# Fitting a minibinder to a ferredoxin subunit

How can a helical binder cover nonpolar side chains while also accommodating the charges and backbone groups among them? That is the problem posed by this site on the nitrite reductase/ring-hydroxylating ferredoxin subunit from Actinomycetes, where valines, prolines and aromatic rings lie beside arginines.

Target sequence: MATHVVGTVDELPPGSVRVVPVGRYGIVVYNVDGQFHALNNYCPHMGAPICLGRITGVATGDAPGQKGWTRDGEVVECPWHGWKFLITDGKSLTKPVQRIRTYAVEVRDGQVILEVAGNSEKGGAA

Starting 82-residue minibinder: GPEDERRRDEATDRLLFLYMMLEVIPRGSELYRAARAQIREVERELAEVASPEEVRRILRSVEREAKRMKALADARERGARQ

Co-folded model of the target and the binder:
Amino acid sequence: MATHVVGTVDELPPGSVRVVPVGRYGIVVYNVDGQFHALNNYCPHMGAPICLGRITGVATGDAPGQKGWTRDGEVVECPWHGWKFLITDGKSLTKPVQRIRTYAVEVRDGQVILEVAGNSEKGGAA
Amino acid sequence: GPEDERRRDEATDRLLFLYMMLEVIPRGSELYRAARAQIREVERELAEVASPEEVRRILRSVEREAKRMKALADARERGARQ
């Protein structure tokens, strides 16, 4: 395991995003309501950079007057085709079997620390 | 040869993603400096399989493409907001 300092907690308030240039594509770290999550910077659909995706939520309801909004701040939308992924676990809301790889993030002494297995630093196996 | 071509393509792809990261990493941060350092490292790797002129051309091309991708992503976000 290798560790990388992402920043301080103060630098990364809820709703913030920071990309760490590690691995083949980079790793994107999010603060979702005070909890940190990390996703590989590669959309499984077409390879779009997740770091360029906007943070959003999910519309709910099927009929007029029943529409709502949920998971605000918990979803990243692929910048090219609008596929939505849960930031907390990388699962696709569009194609449920699709997933973005996740990484462990911890807070130590007010610093946000990304943990990466050695293979991820080389951009994966050939 | 085919191995050199693969190495050039792989280095070019790594450079493209690094330049895309620079579009969103705060300038002046340690993470920005780390990304720049990795770009220099990949440049050295690319120089093993490409001429200095080709290396400069590739760098200009990937930087331009990264800015274009950022611009497209920004336009999509503006459209979604109305």

All structures and binding outcomes here are computed rather than measured. Each trial changes the best binder so far, called the parent sequence, and is compared with it; only improvements carry forward.

## The binder's loop and helices

Judge I25V+L31E: does predicted binding drop?

Prediction: Yes, sharply. In the parent sequence, loop residue Ile25 rests on target Val19, and Leu31 in helix 2 covers target Val6, Arg18, Val20 and Pro21. The variant cannot be placed reliably. Burying a carboxylate in this largely nonpolar patch is probably costly, though the shorter valine may contribute.

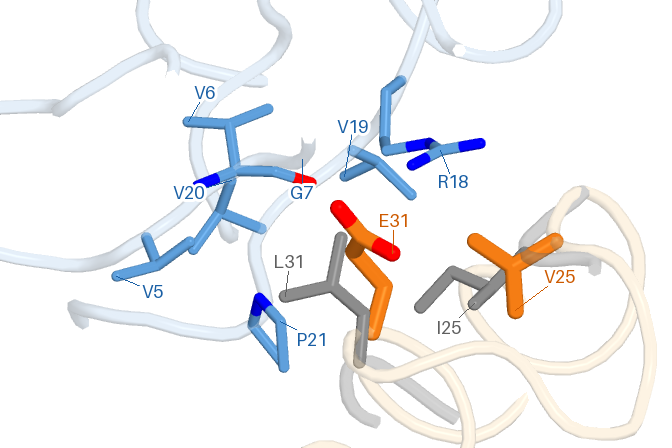
L31E+I25V laid onto the parent's pose, with old side chains gray, new ones orange and target residues, including Val19 and Pro21, blue. Only one of the repeated predictions is pictured each time, with dashes for its possible hydrogen bonds; the text counts only contacts that most of the models share.

Is predicted binding impaired by P26S+R76S?

Prediction: Yes, it is impaired. Binder Arg76 in helix 3 forms a salt bridge with target Glu77 and a hydrogen bond to the target's Pro79 backbone, while binder Pro26 grazes target Arg18. No dependable pose remains, perhaps because serine lacks both arginine's reach and proline's rigidity.

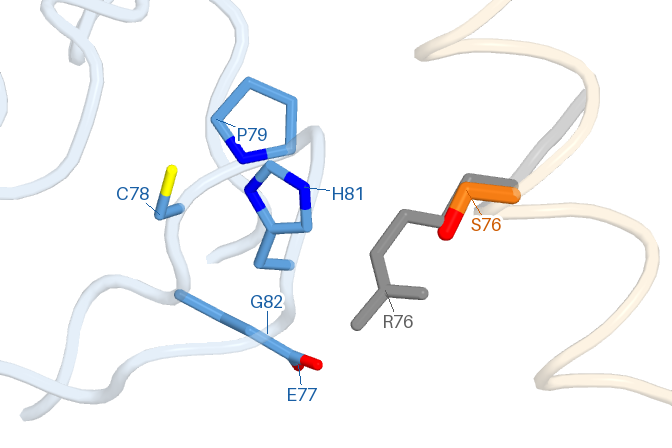
R76S beside target Glu77 and Pro79.

Is K70W+A73Y worth synthesizing for tighter binding?

Prediction: No, it is expected to bind far worse. Binder Ala73 sits against target Leu52, which binder Lys70 only brushes. Two bulky rings may crowd this face of helix 3, but the variant's placement is too uncertain to tell.

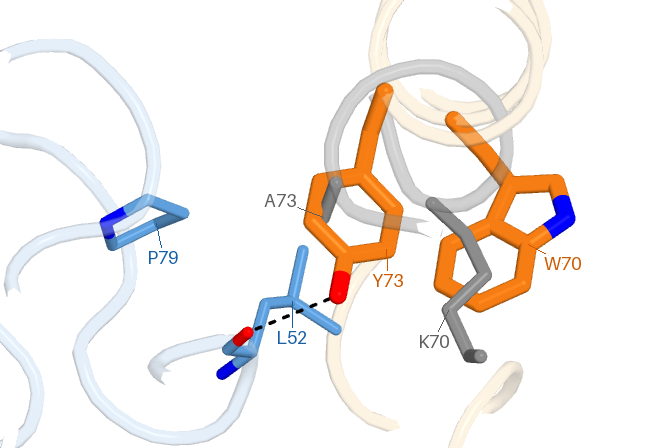
K70W+A73Y near target Leu52 and Pro79.

Good or bad for predicted binding: A34V+Q38K?

Prediction: Good. Binder Val34 packs against target Pro21, which alanine scarcely reached. Binder Lys38 keeps glutamine's packing there but loses its backbone hydrogen bond. Fuller cover of the proline ring may outweigh that loss, though neither change is tested alone. Both enter the parent sequence.

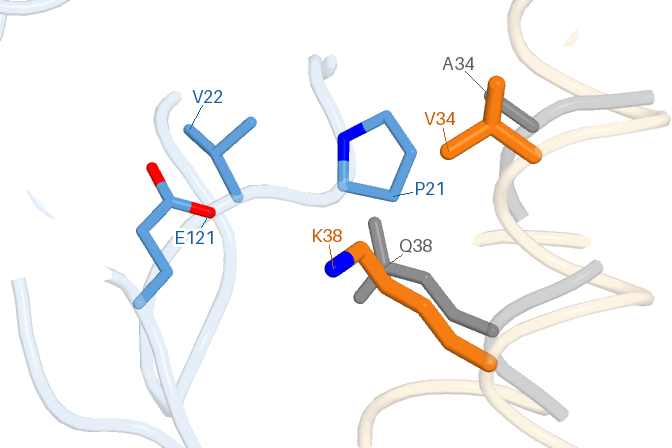
A34V+Q38K around target Pro21.

Had the binder carried F17Y+L31M, would its predicted hold be firmer?

Prediction: No, far weaker. In helix 1, binder Phe17 meets target Tyr25, Tyr42 and Pro49; tyrosine keeps only Tyr25 and adds a hydrogen bond to the target's Gly47 backbone. Binder Met31 loses leucine's contact with target Arg18. The new bond apparently cannot repay the lost packing.

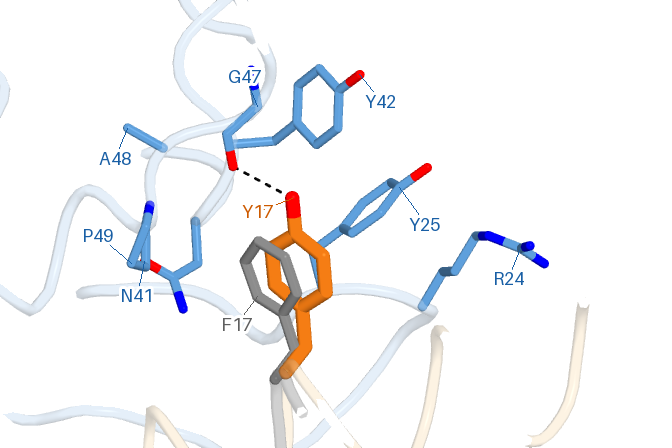
F17Y among target Tyr25, Tyr42, Gly47 and Pro49.

## Along the target strand from Arg18 to Pro21

Will L31M+K38I let the modelled binder engage more strongly?

Prediction: No, less strongly. Binder Ile38 still meets target Pro21, and binder Ala73 gains contact with target Leu52, but methionine again misses target Arg18. Branched leucine may fill this patch better, although the isoleucine could share the blame.

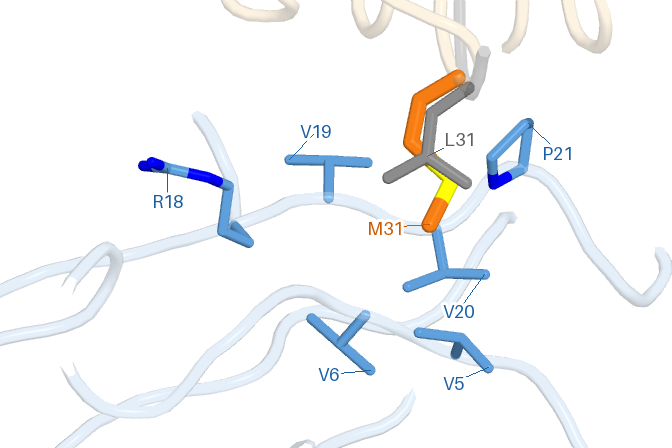
L31M beside target Arg18, Val20 and Pro21.

Judge I25W+V34M: does predicted binding drop?

Prediction: Yes, steeply. Binder Ile25 and Val34 lie against target Val19 and Pro21, respectively, and replacing them leaves no convincing pose. The larger side chains may not fit so close to the strand.

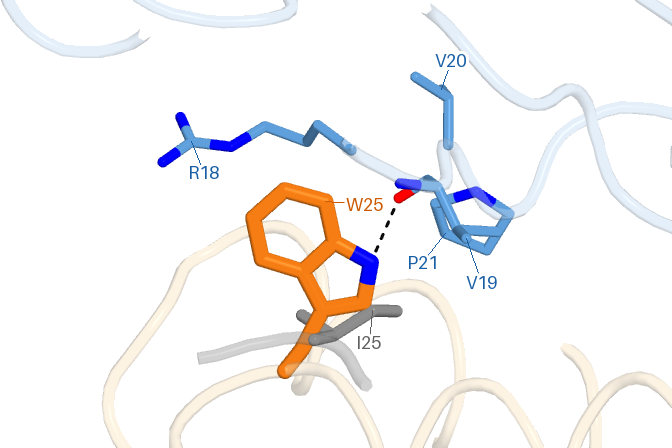
I25W near target Val19 and Pro21.

Is predicted binding impaired by L31V+A73N?

Prediction: Yes, severely. Binder Leu31 spans target Arg18, Val20 and Pro21, while binder Ala73 skims target Leu52. The variant has no reliable placement. Valine may be too short for the first patch, and asparagine too polar for the second.

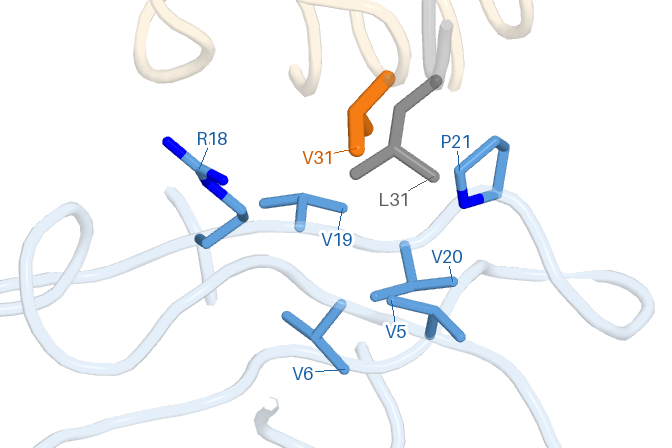
L31V facing target Arg18, Val20 and Pro21.

Is I25M+K70E worth making for a tighter grip?

Prediction: No, computed binding is much worse. The parent sequence has Ile25 on target Val19 and Lys70 just touching target Leu52; the variant's pose is uncertain. Methionine's flexibility or the charge reversal could matter, but the contacts cannot settle it.

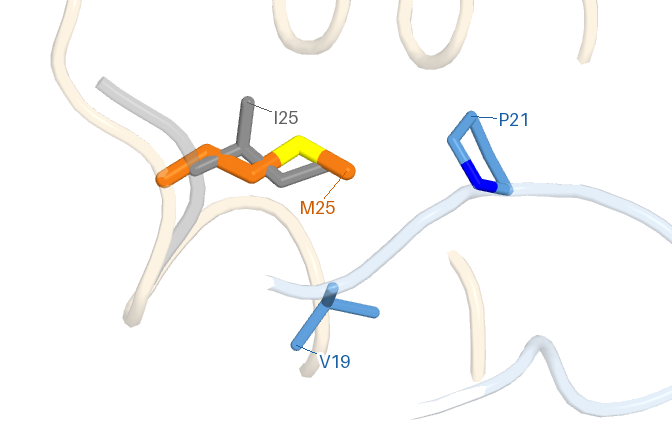
I25M beside target Val19 and Pro21.

Good or bad for predicted binding: I25L+E77Q?

Prediction: Good. Binder Leu25 stays on target Val19, and binder Gln77 brushes target Gly53 and Arg54, where glutamate grazed only Arg54. Binder Ala73 gains packing with target Leu52 as binder Val24 loses target Val19. Leucine's different branching may reseat the binder, but these shifts do not clearly explain the gain. Both changes carry forward.

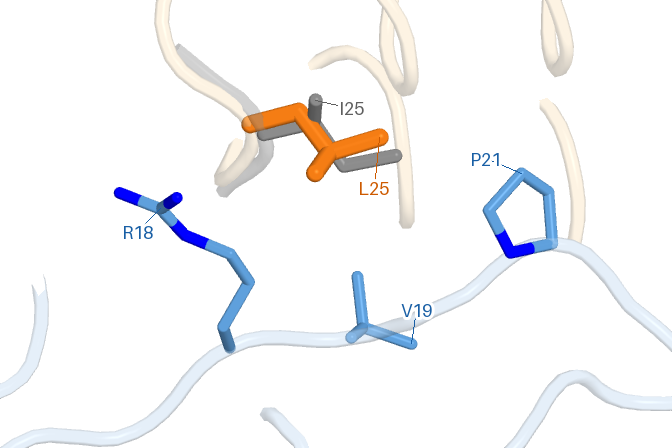
I25L next to target Val19.

## The target's loops and neighboring strand

Had the binder carried F17I+R76G, would its predicted hold be firmer?

Prediction: No, much weaker. Binder Phe17 now meets target Tyr25, Asn41 and Pro49, of which isoleucine retains only Tyr25. Binder Gly76 gives up arginine's packing and backbone hydrogen bond with target Pro79, and may also destabilize helix 3. Either change could account for the fall.

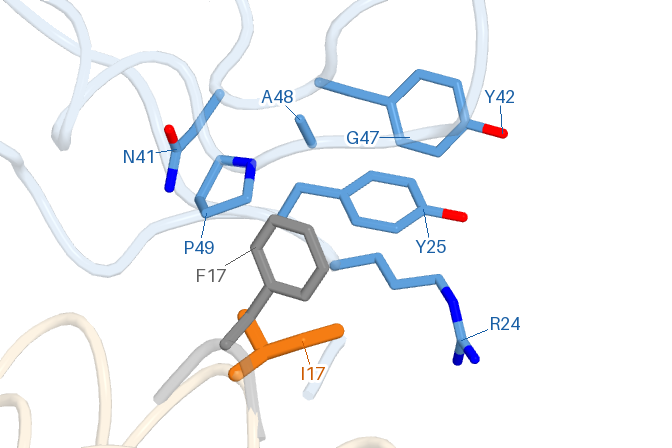
F17I among target Tyr25, Asn41 and Pro49.

Will D9N+L25V let the modelled binder engage more strongly?

Prediction: No, far less strongly. Binder position 9 makes no lasting target contact either way. Binder Val25 still meets target Val19, now joined by binder Val24, so the contacts leave this large loss unexplained.

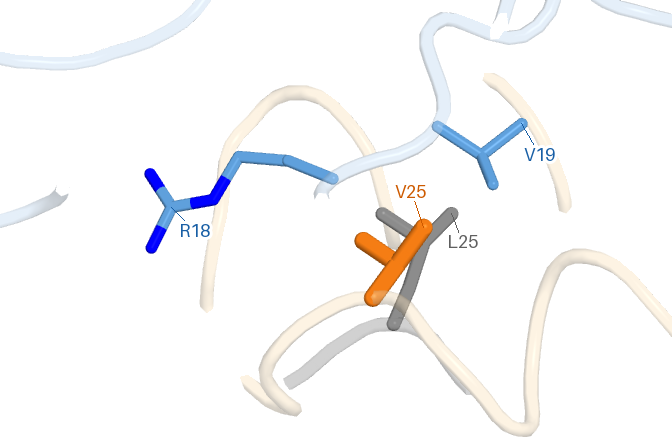
L25V beside target Arg18 and Val19.

Judge E10D+M21Q: does predicted binding drop?

Prediction: No, it climbs. Binder Asp10 forms a salt bridge with target Arg24, which glutamate hardly touched. Binder Gln21 keeps methionine's packing on target Val19 and Pro21, trading that on Tyr25 and Gly26 for a hydrogen bond to the Tyr25 backbone. Binder Val24 also regains target Val19. Together these gains plausibly outweigh repulsion from binder Arg14, now near target Arg24. Both changes join the parent sequence.

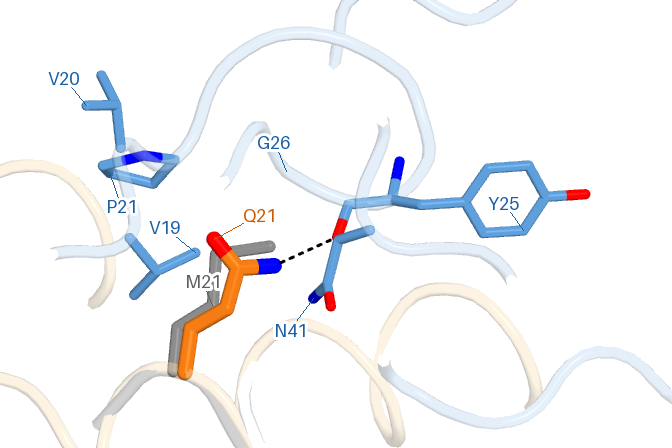
M21Q among target Val19, Pro21 and Tyr25.

## Around target Arg24 and Trp80

Is predicted binding impaired by R14E+M69I?

Prediction: Yes, it is impaired. Binder Glu14 removes the like-charge pairing but hardly reaches target Arg24, which loses its salt bridge to binder Asp13. Binder Ile69 only grazes target Trp80, where methionine packed. Binder Val24 also loses its packing, and new contacts from binder Lys38 and Lys70 apparently fail to compensate.

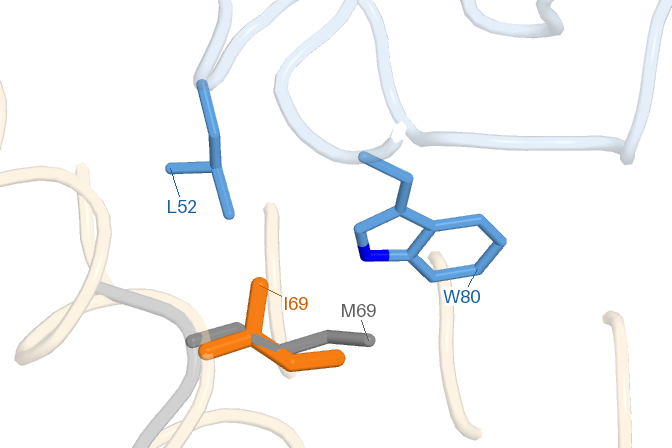
M69I near target Leu52 and Trp80.

Is D10E+A80V worth synthesizing for tighter binding?

Prediction: No, it is expected to bind worse. Binder Glu10 keeps the salt bridge to target Arg24, while binder Arg14 loses both its packing and its repulsion there. Binder Val80 lacks alanine's contact with target Arg54. Lost packing may be the cost, but neither change is isolated.

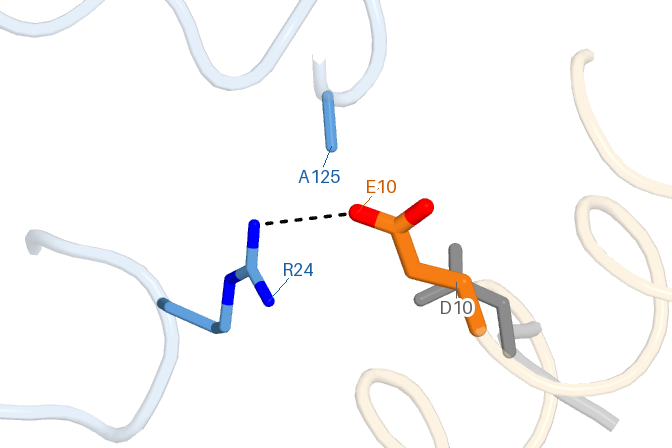
D10E beside target Arg24.

Good or bad for predicted binding: Q21F+M69S?

Prediction: Very bad. Binder Phe21 packs broadly but cannot make glutamine's hydrogen bond to target Tyr25, and small, polar Ser69 leaves target Trp80. Binder Asp13 also loses its salt bridge to target Arg24. The added ring seems a poor exchange for these interactions.

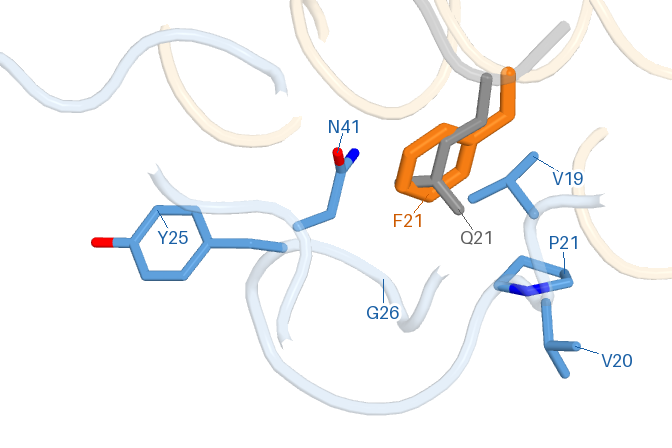
Q21F among target Val19, Pro21, Tyr25 and Gly26.

Had the binder carried D13E+E41Y, would its predicted hold be firmer?

Prediction: No, about the same. Either acid at binder position 13 pairs with target Arg24, and neither residue at binder position 41 steadily contacts the target. Binder Lys38 gains a hydrogen bond to the target's Pro21 backbone without evident benefit, and the parent sequence stands.

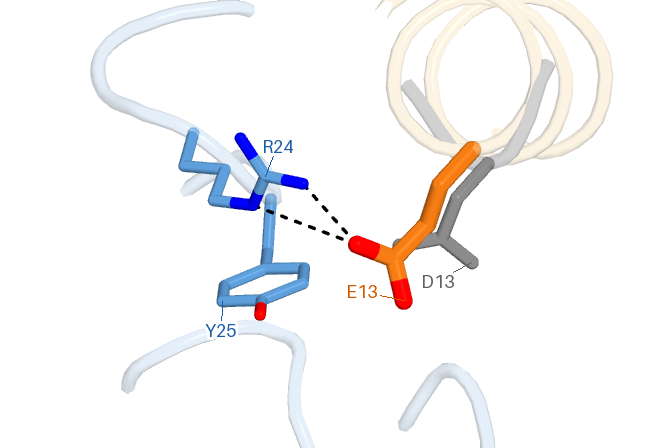
D13E near target Arg24 and Tyr25.

## The whole interface

The best design carries E10D+M21Q+I25L+A34V+Q38K+E77Q. Its predicted binding is far better than the starting design's, and its interface is modelled with confidence.

Final sequence: GPEDERRRDDATDRLLFLYMQLEVLPRGSELYRVARAKIREVERELAEVASPEEVRRILRSVEREAKRMKALADARQRGARQ

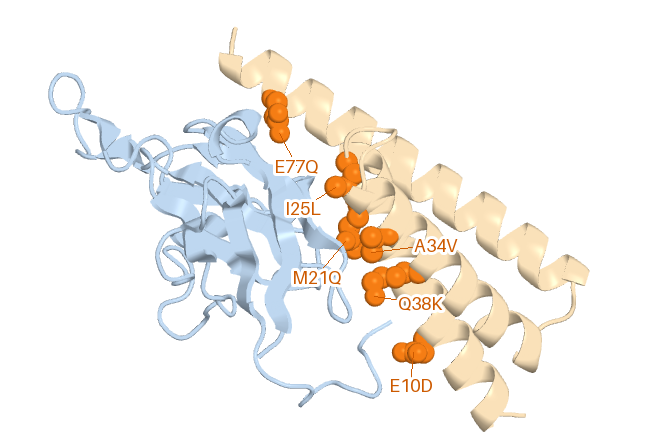
The final complex, with the target pale blue, the binder pale orange and side chains that differ from the start as orange spheres.

Because the changes come in pairs, preferences at single positions remain inferences. The predictions favor closely fitted nonpolar cover of the target strand from Arg18 to Pro21, supplied by binder Val24, Leu25, Leu31 and Val34. Beside it, they favor binder Phe17 spanning target Tyr25 and Pro49, binder Gln21 offering an amide to the target's backbone, and acids at binder positions 10 and 13 facing target Arg24.

On helix 3, the predictions favor a long, flexible Met69 against target Trp80, a far-reaching hydrogen bond donor in Arg76 for target Pro79, and small Ala73 and Ala80 against target Leu52 and Arg54. They disfavor variants that replace binder Phe17, Leu31, Met69 or Arg76, enlarge those alanines, or put valine, methionine or tryptophan at binder position 25. On this surface, a side chain's shape appears to matter alongside its nonpolar character.